The target is the bacterial HigA family addiction module antidote protein.

Target sequence: MQTELIPNPHAGETLREDFMKPLRLSQSELAGHLGVSETALADLVRGKRSLTPAMALRLSRYFGNSAEFWLGLQRDYDLMEARRKLEDRIALRVQPRELVPA

Starting binder sequence: MKLEIPVLEKSKDGKSLYFSYEEIEPKNAGELAEIMEEKLKEAKKLLDNPDDRLKLNARKRIAKKAIEVVKKKEE

This is the structural model for those sequences.
């Protein structure tokens, strides 16, 4: 039976849906306010680029959320993506410490 | 149909919410909607700050996407 994988939430979606749309900020306007390239912002908004600590600090300064909020969204996304891709392989290669003889 | 859905969980220290997974097997889109509404009520009990509200918004978008997936498969 194949399990359907519902997309993991990306910080870019939160930026687009909860900030840019309600505030009527275009990608061009926001990129200018943040001091980043429009391409970098567009890729983030579309979920194609990771939200870096530098970007988290810029977003935090501009919007007022904590940088830790933004980085937490990226951390959750990265971990969930990694589990989907790697978890079975990791289980084959790495055993819990309690199961490995001393 | 089996789904793997991002859900909100409370951290071990109780101070924050984070996204994790749950596997569920709803019979149809109606049952999925009921499951997701119950999980939403549980997540709302954990809210303490504005950042958690933003995570609820993301969670609501996930539920909508999941319901659309199930409806598409029912066609």
């Amino acid at each position: 039976m194949q399990t359907e994988l519902i997309p993991n939430p990306h910080a870019g979606e939160t930026l687009r849906e909860d900030f840019m749309k309600p505030l009527r900020l275009s990608q061009s306007e926001l990129a200018g306010h943040l001091g980043v390239s429009e391409t970098a912002l567009a890729d983030l908004v579309r979920g194609k680029r990771s939200l870096t600590p530098a970007m988290a600090l810029r977003l935090s300064r501009y919007f007022g959320n904590s940088a830790e909020f933004w980085l937490g969204l990226q951390r959750d996304y990265d971990l969930m993506e990694a589990r989907r891709k790697l978890e079975d392989r990791i289980a084959l290669r790495v055993q819990p410490r309690e199961l490995v003889p001393a | 149909m089996k789904l793997e859905i991002p859900v909100l969980e409370k951290s071990k220290d109780g101070k924050s919410l984070y996204f994790s997974y749950e596997e569920i097997e709803p019979k149809n889109a109606g049952e999925l909607a009921e499951i997701m509404e119950e999980k939403l009520k549980e997540a709302k009990k954990l809210l303490d700050n504005p950042d958690d509200r933003l995570k609820l918004n993301a969670r609501k978008r996930i539920a909508k996407k999941a319901i659309e997936v199930v409806k598409k498969k029912e066609e």

All structures and effects on binding described here were computed, not measured.

The predicted effect of the first step, E4L with F19M, was negative. In the binder's first strand, L4 kept its backbone hydrogen bonds to target E4 and I6 but could not form the salt bridge to R84. In the second strand, M19 still lay against target D76 and M80 but lost the phenylalanine's contact with P9. Either loss may have mattered, and the starting design remained the baseline.

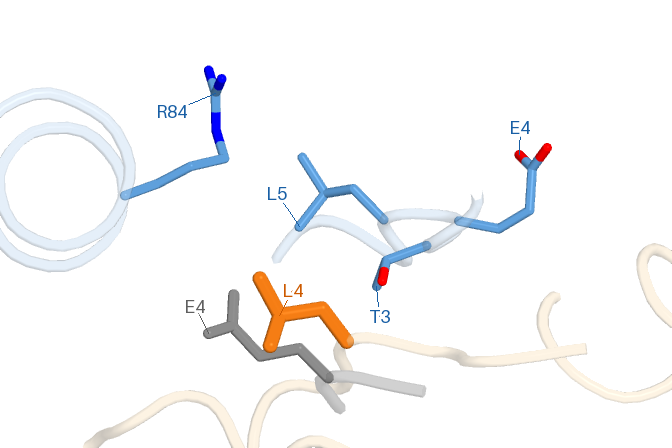
E4L near target L5 and R84, with the old side chain gray, the new one orange and target residues blue. Throughout, dashed lines are the polar contacts of just the one model drawn; a bond that most other predictions lack is treated as absent in the text.

Here is what E4Q did to the binder: it left predicted affinity about the same. Glutamine preserved the strand pairing and replaced the salt bridge to target R84 with hydrogen bonding, suggesting that a neutral polar group was enough. The baseline stayed.

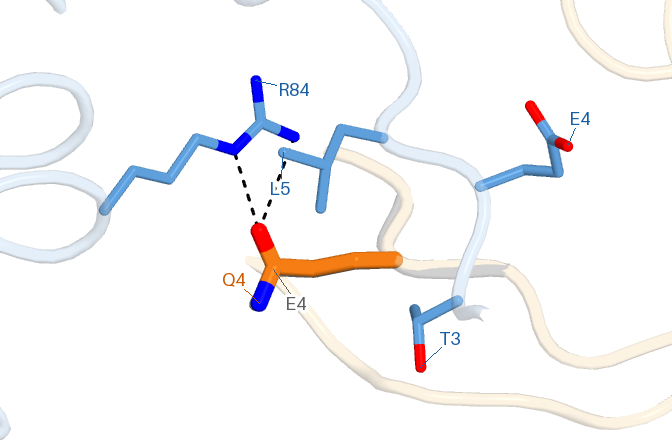
E4Q beside target L5 and R84.

Predicted affinity following Y18N was maintained. This second-strand tyrosine had only grazed target D76, and asparagine made a hydrogen bond to R75 instead. The new bond brought no evident benefit, and the substitution was not kept.

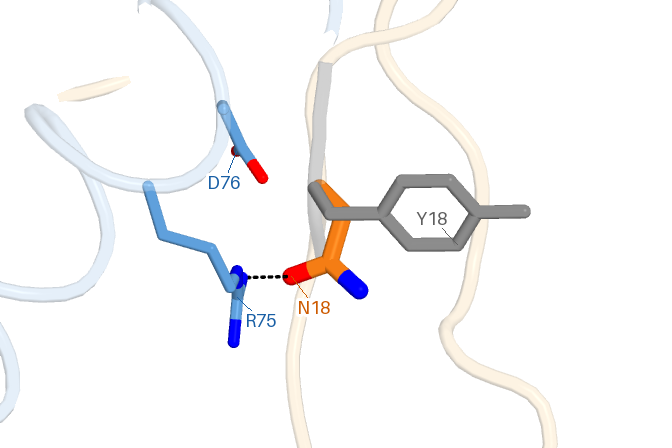
Y18N with target R75 and D76.

Modeled next was R61G with V69D, which appeared to impair binding severely. In the binder's second helix, R61 had formed salt bridges with target E13 and D18, while V69 had rested on target E4 and I6. The variant could not be placed reliably on the target. Removing the positive charge and putting an acid beside target E4 were both plausible causes.

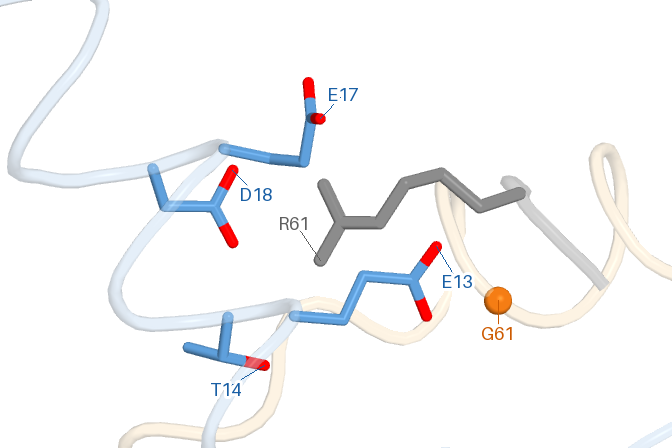
R61G, laid onto the earlier design's pose, with target E13, E17 and D18.

D51E with I62A: a better binder, by prediction. Both sites lay in the second helix. The longer glutamate traded a hydrogen bond to target N65 for bonds to the side chain and backbone of S66, while staying against F69. Alanine gave up the isoleucine's contact with target P9, which binder A58 now touched. The credit could not be divided, and the pair entered the baseline.

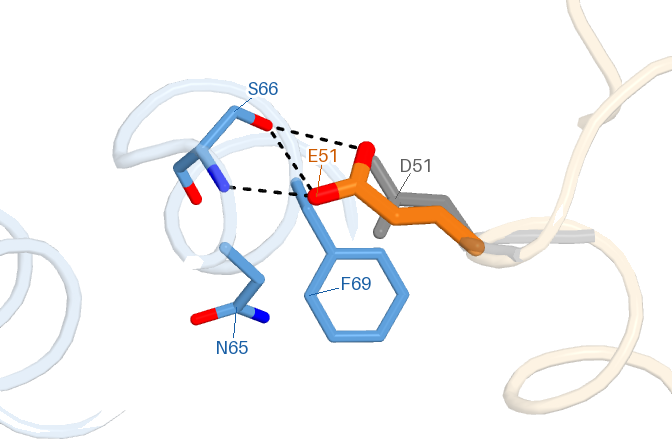
D51E among target N65, S66 and F69.

Predicted binding after F19R was worse than that of the baseline. Arginine gained a salt bridge to target D76 but lost the contact with P9 and a backbone hydrogen bond to D76. An ion pair apparently could not make up for a ring lying between the nonpolar P9 and M80.

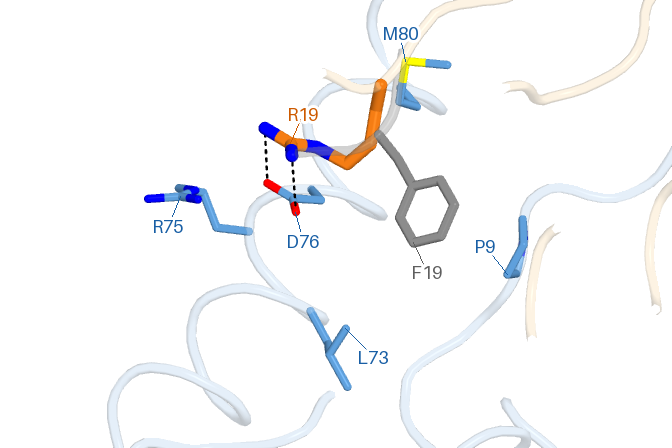
F19R with target P9, D76 and M80.

The computed effect of E51Y on binding was strongly negative. Tyrosine leaned on target N65 and F69 and lost both hydrogen bonds to S66. Those lost bonds were one possible cause, and the difficulty of fitting a bulky ring here was another.

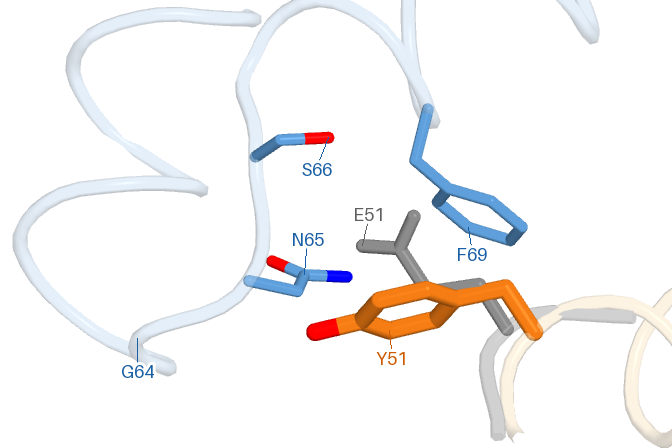
E51Y against target N65, S66 and F69.

What K55P did was lower predicted affinity sharply, leaving no trustworthy bound structure. The lysine's long side chain had lain across target F69 and L73. Proline is much shorter and lacks the backbone NH needed within a helix, so it probably both removed that packing and distorted the second helix.

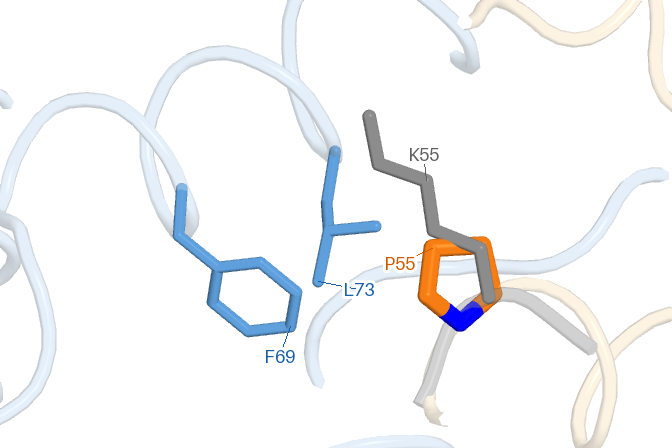
K55P near target F69 and L73.

Following P6A with K65R, computed affinity held roughly level. Alanine in the first strand still touched target P9 and M80, though no longer I6. Arginine in the second helix preserved the salt bridge to target E13 and added a hydrogen bond to the backbone of P7. Both substitutions conserved much of the original chemistry, and neither was adopted.

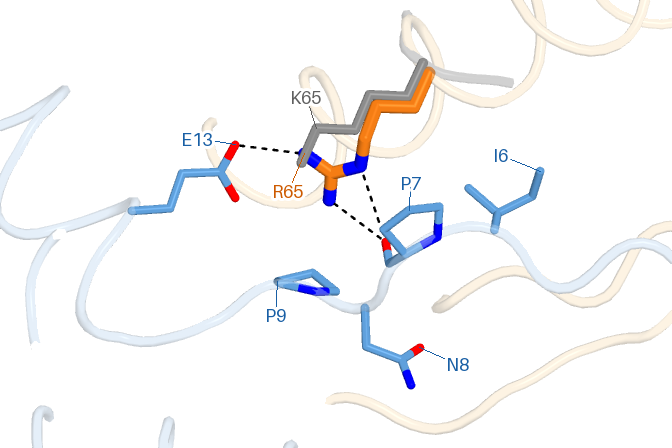
K65R with target P7 and E13.

The next step modeled E4Q with E23D, which appeared to leave binding unaffected. Glutamine again hydrogen-bonded to target R84 in place of the salt bridge. Binder E23, in the second strand, had only brushed target T3, so little was lost when the shorter aspartate made no lasting contact. The baseline was unchanged.

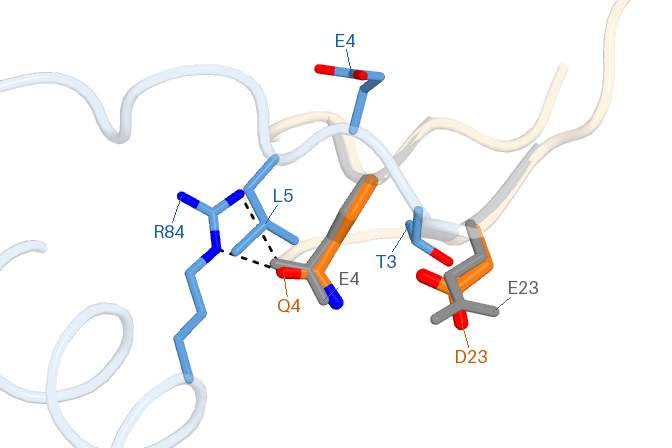
E4Q and E23D, with target T3, E4, L5 and R84.

A58F: a far worse predicted binder. The alanine's methyl group had sat directly against target P9, and with phenylalanine no convincing complex emerged. The likely reason was that the second helix approached the target too closely here to admit a ring.

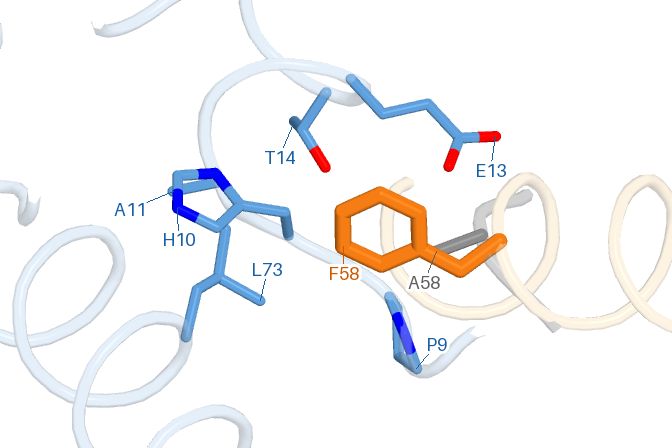
A58F with target P9, E13, T14 and L73.

Modeled binding after S20K, A66K and K73R together was weaker than the baseline's. Position 20, in the second strand, remained marginal to the interface. In the second helix, K66 kept the contact with target I6 and added a salt bridge to target E4, while R73 retained its own bridge to that residue. However, the binder shifted, and its E4 lost packing and a backbone hydrogen bond with target R84. Crowding at position 66 may have caused this, though that substitution was never tested alone.

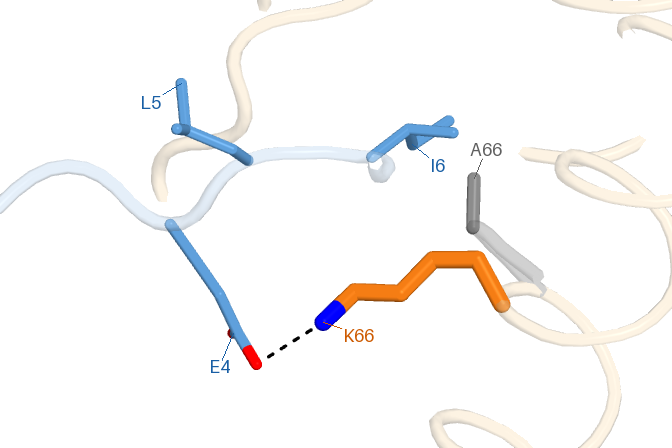
A66K beside target E4 and I6.

The predicted effect of E51G was neutral. Glycine lost the hydrogen bonds to target S66 and scarcely reached F69, so those contacts seemed dispensable. That made bulk the likelier problem with E51Y, and hinted that I62A had contributed to the earlier gain. The baseline kept E51.

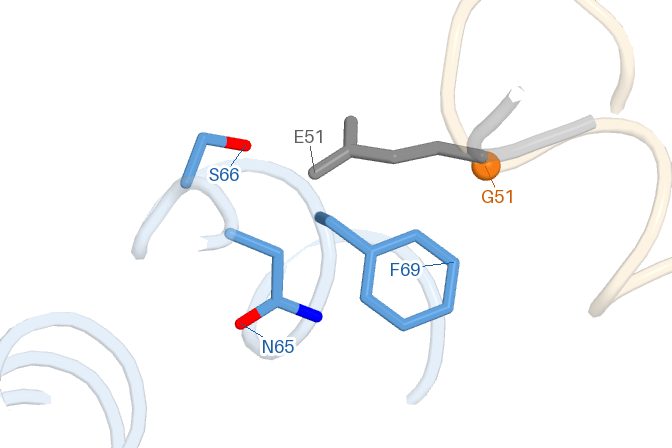
E51G with target N65, S66 and F69.

Here is what Y21L did: it raised predicted affinity. The second-strand tyrosine had lain against target R83 and hydrogen-bonded to E87. Leuc­ine instead nestled against target M80 and R84. A compact hydrophobic group seemed to suit the methionine and the arginine's aliphatic stem better, even at the cost of a hydrogen bond. Y21L joined the baseline.

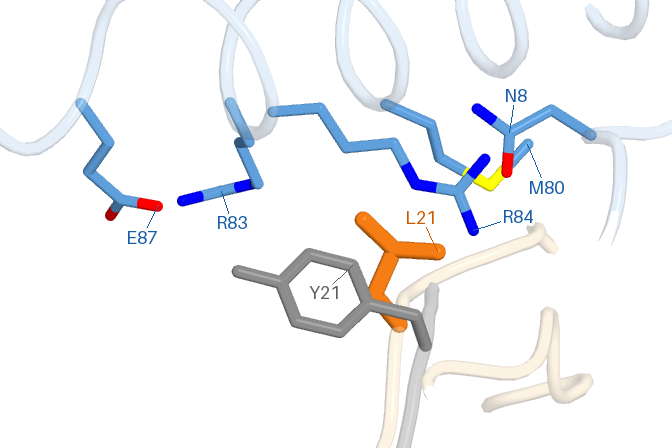
Y21L among target M80, R83, R84 and E87.

Expected affinity following V70A was essentially unchanged. Neither residue at this second-helix position made a persistent contact with the target, consistent with a site that contributed little. The valine was retained.

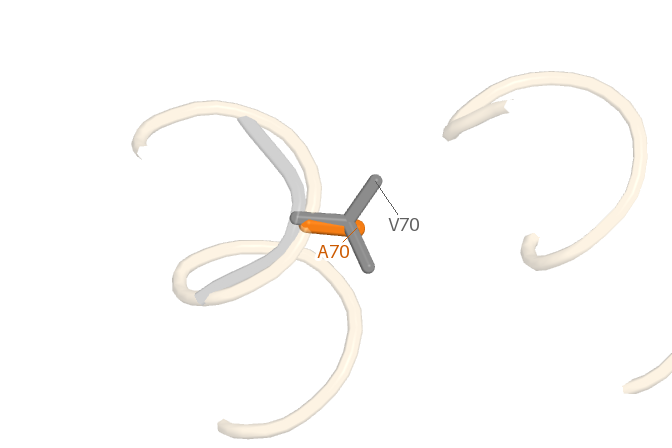
V70A, with no target residue close enough to be drawn.

Modeled together, E4Q, E23N and L47V appeared to enhance binding. Q4 once more hydrogen-bonded to target R84, N23 lost the faint contact with target T3, and loop position 47 stayed clear of the target with either side chain. These contacts did not explain the gain, especially as E4Q had been neutral before. All three were carried into the baseline.

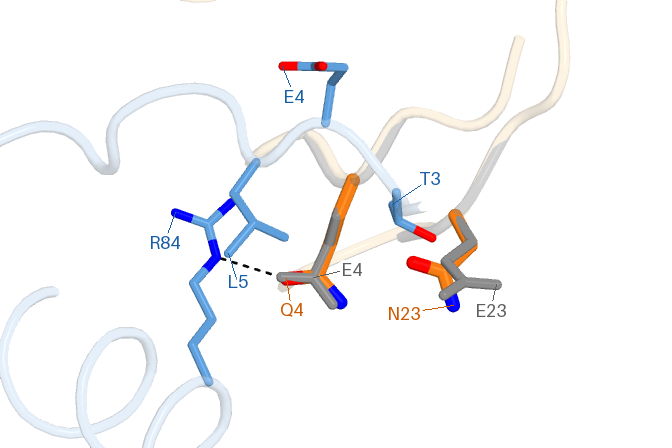
E4Q and E23N, with target T3, E4, L5 and R84.

Q4E with P6N and E34K: a worse binder in the prediction. E4 restored the salt bridge to target R84, and position 34, in the first helix, remained off the interface. N6 gained a hydrogen bond to target N8, but both it and binder I5 lost contact with target I6. Weaker nonpolar packing along the strand was a plausible, though unproven, cause.

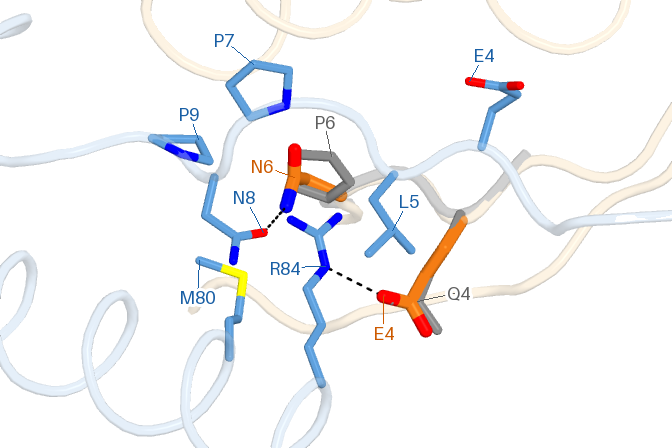
Q4E and P6N, with target N8, P9 and R84.

Predicted binding after Q4E alone was on par with the baseline, which kept Q4. A salt bridge and a hydrogen bond to target R84 again seemed interchangeable. This pointed to P6N or E34K for the preceding loss, and to E23N or L47V for the gain before it.

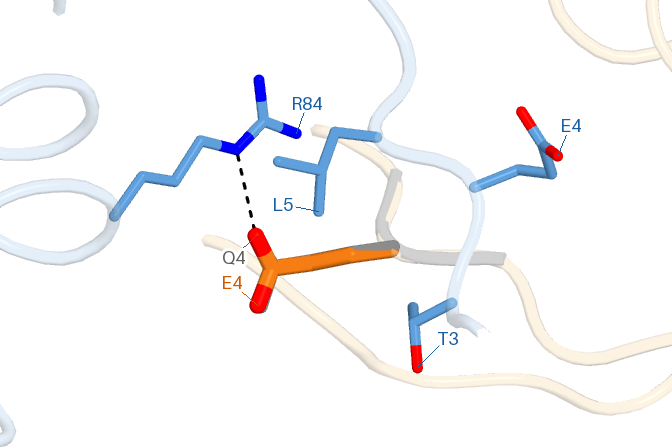
Q4E beside target L5 and R84.

The computed effect of F19L with L21T was negative. L19 retained the phenylalanine's contacts with target P9, D76 and M80, while the smaller, more polar T21 touched M80 but no longer R84. Both substitutions reduced the second strand's hydrophobic bulk, which may have loosened the fit, and neither was kept.

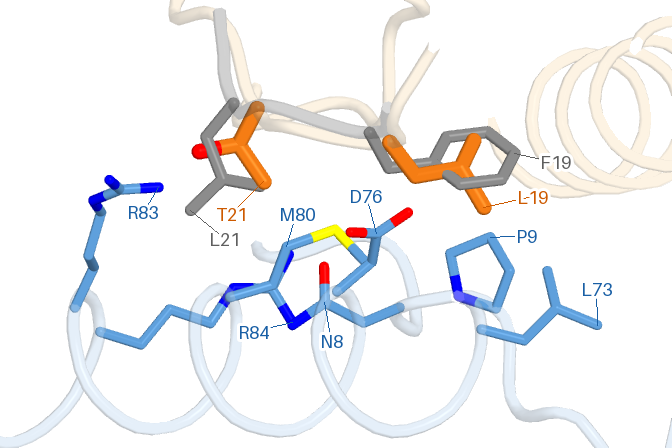
F19L and L21T with target P9, D76, M80 and R84.

The best design overall carried E4Q, Y21L, E23N, L47V, D51E and I62A. It was predicted to bind far better than the starting design, with a confidently modeled interface.

Final binder sequence: MKLQIPVLEKSKDGKSLYFSLENIEPKNAGELAEIMEEKLKEAKKLVDNPEDRLKLNARKRAAKKAIEVVKKKEE

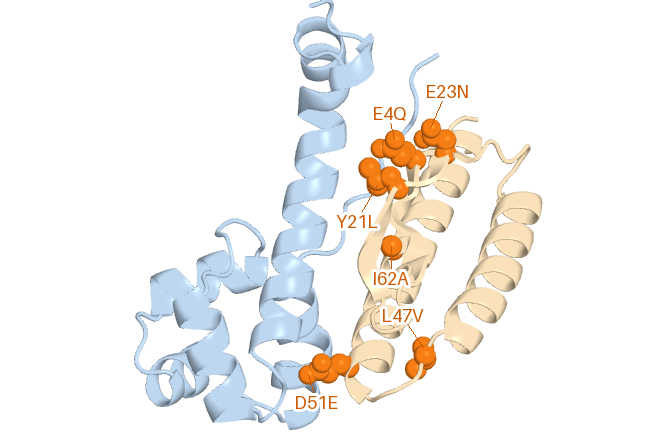
The final complex, with the target pale blue, the binder pale orange and side chains that differ from the start as orange spheres.

The predictions favored a binder whose first strand paired with the backbone of target E4 and I6, with glutamine or glutamate at position 4 to meet R84. In the second strand, they favored hydrophobic side chains: F19 against target P9 and M80, and L21 against M80 and R84. Every variant that replaced F19 fared worse, although only arginine was tested alone.

Along the second helix, the favored design laid L54 and K55 over target F69 and set the basic R61, K65 and K73 opposite the target's acidic E13, D18 and E4. It kept alanine at positions 58, 62 and 66, and V69 against target I6. The predictions argued against a large ring at 51 or 58, proline at 55, and the pairing of R61G with V69D. Added hydrogen bonds and salt bridges did not reliably help, and close nonpolar packing without crowding appeared to be the better guide.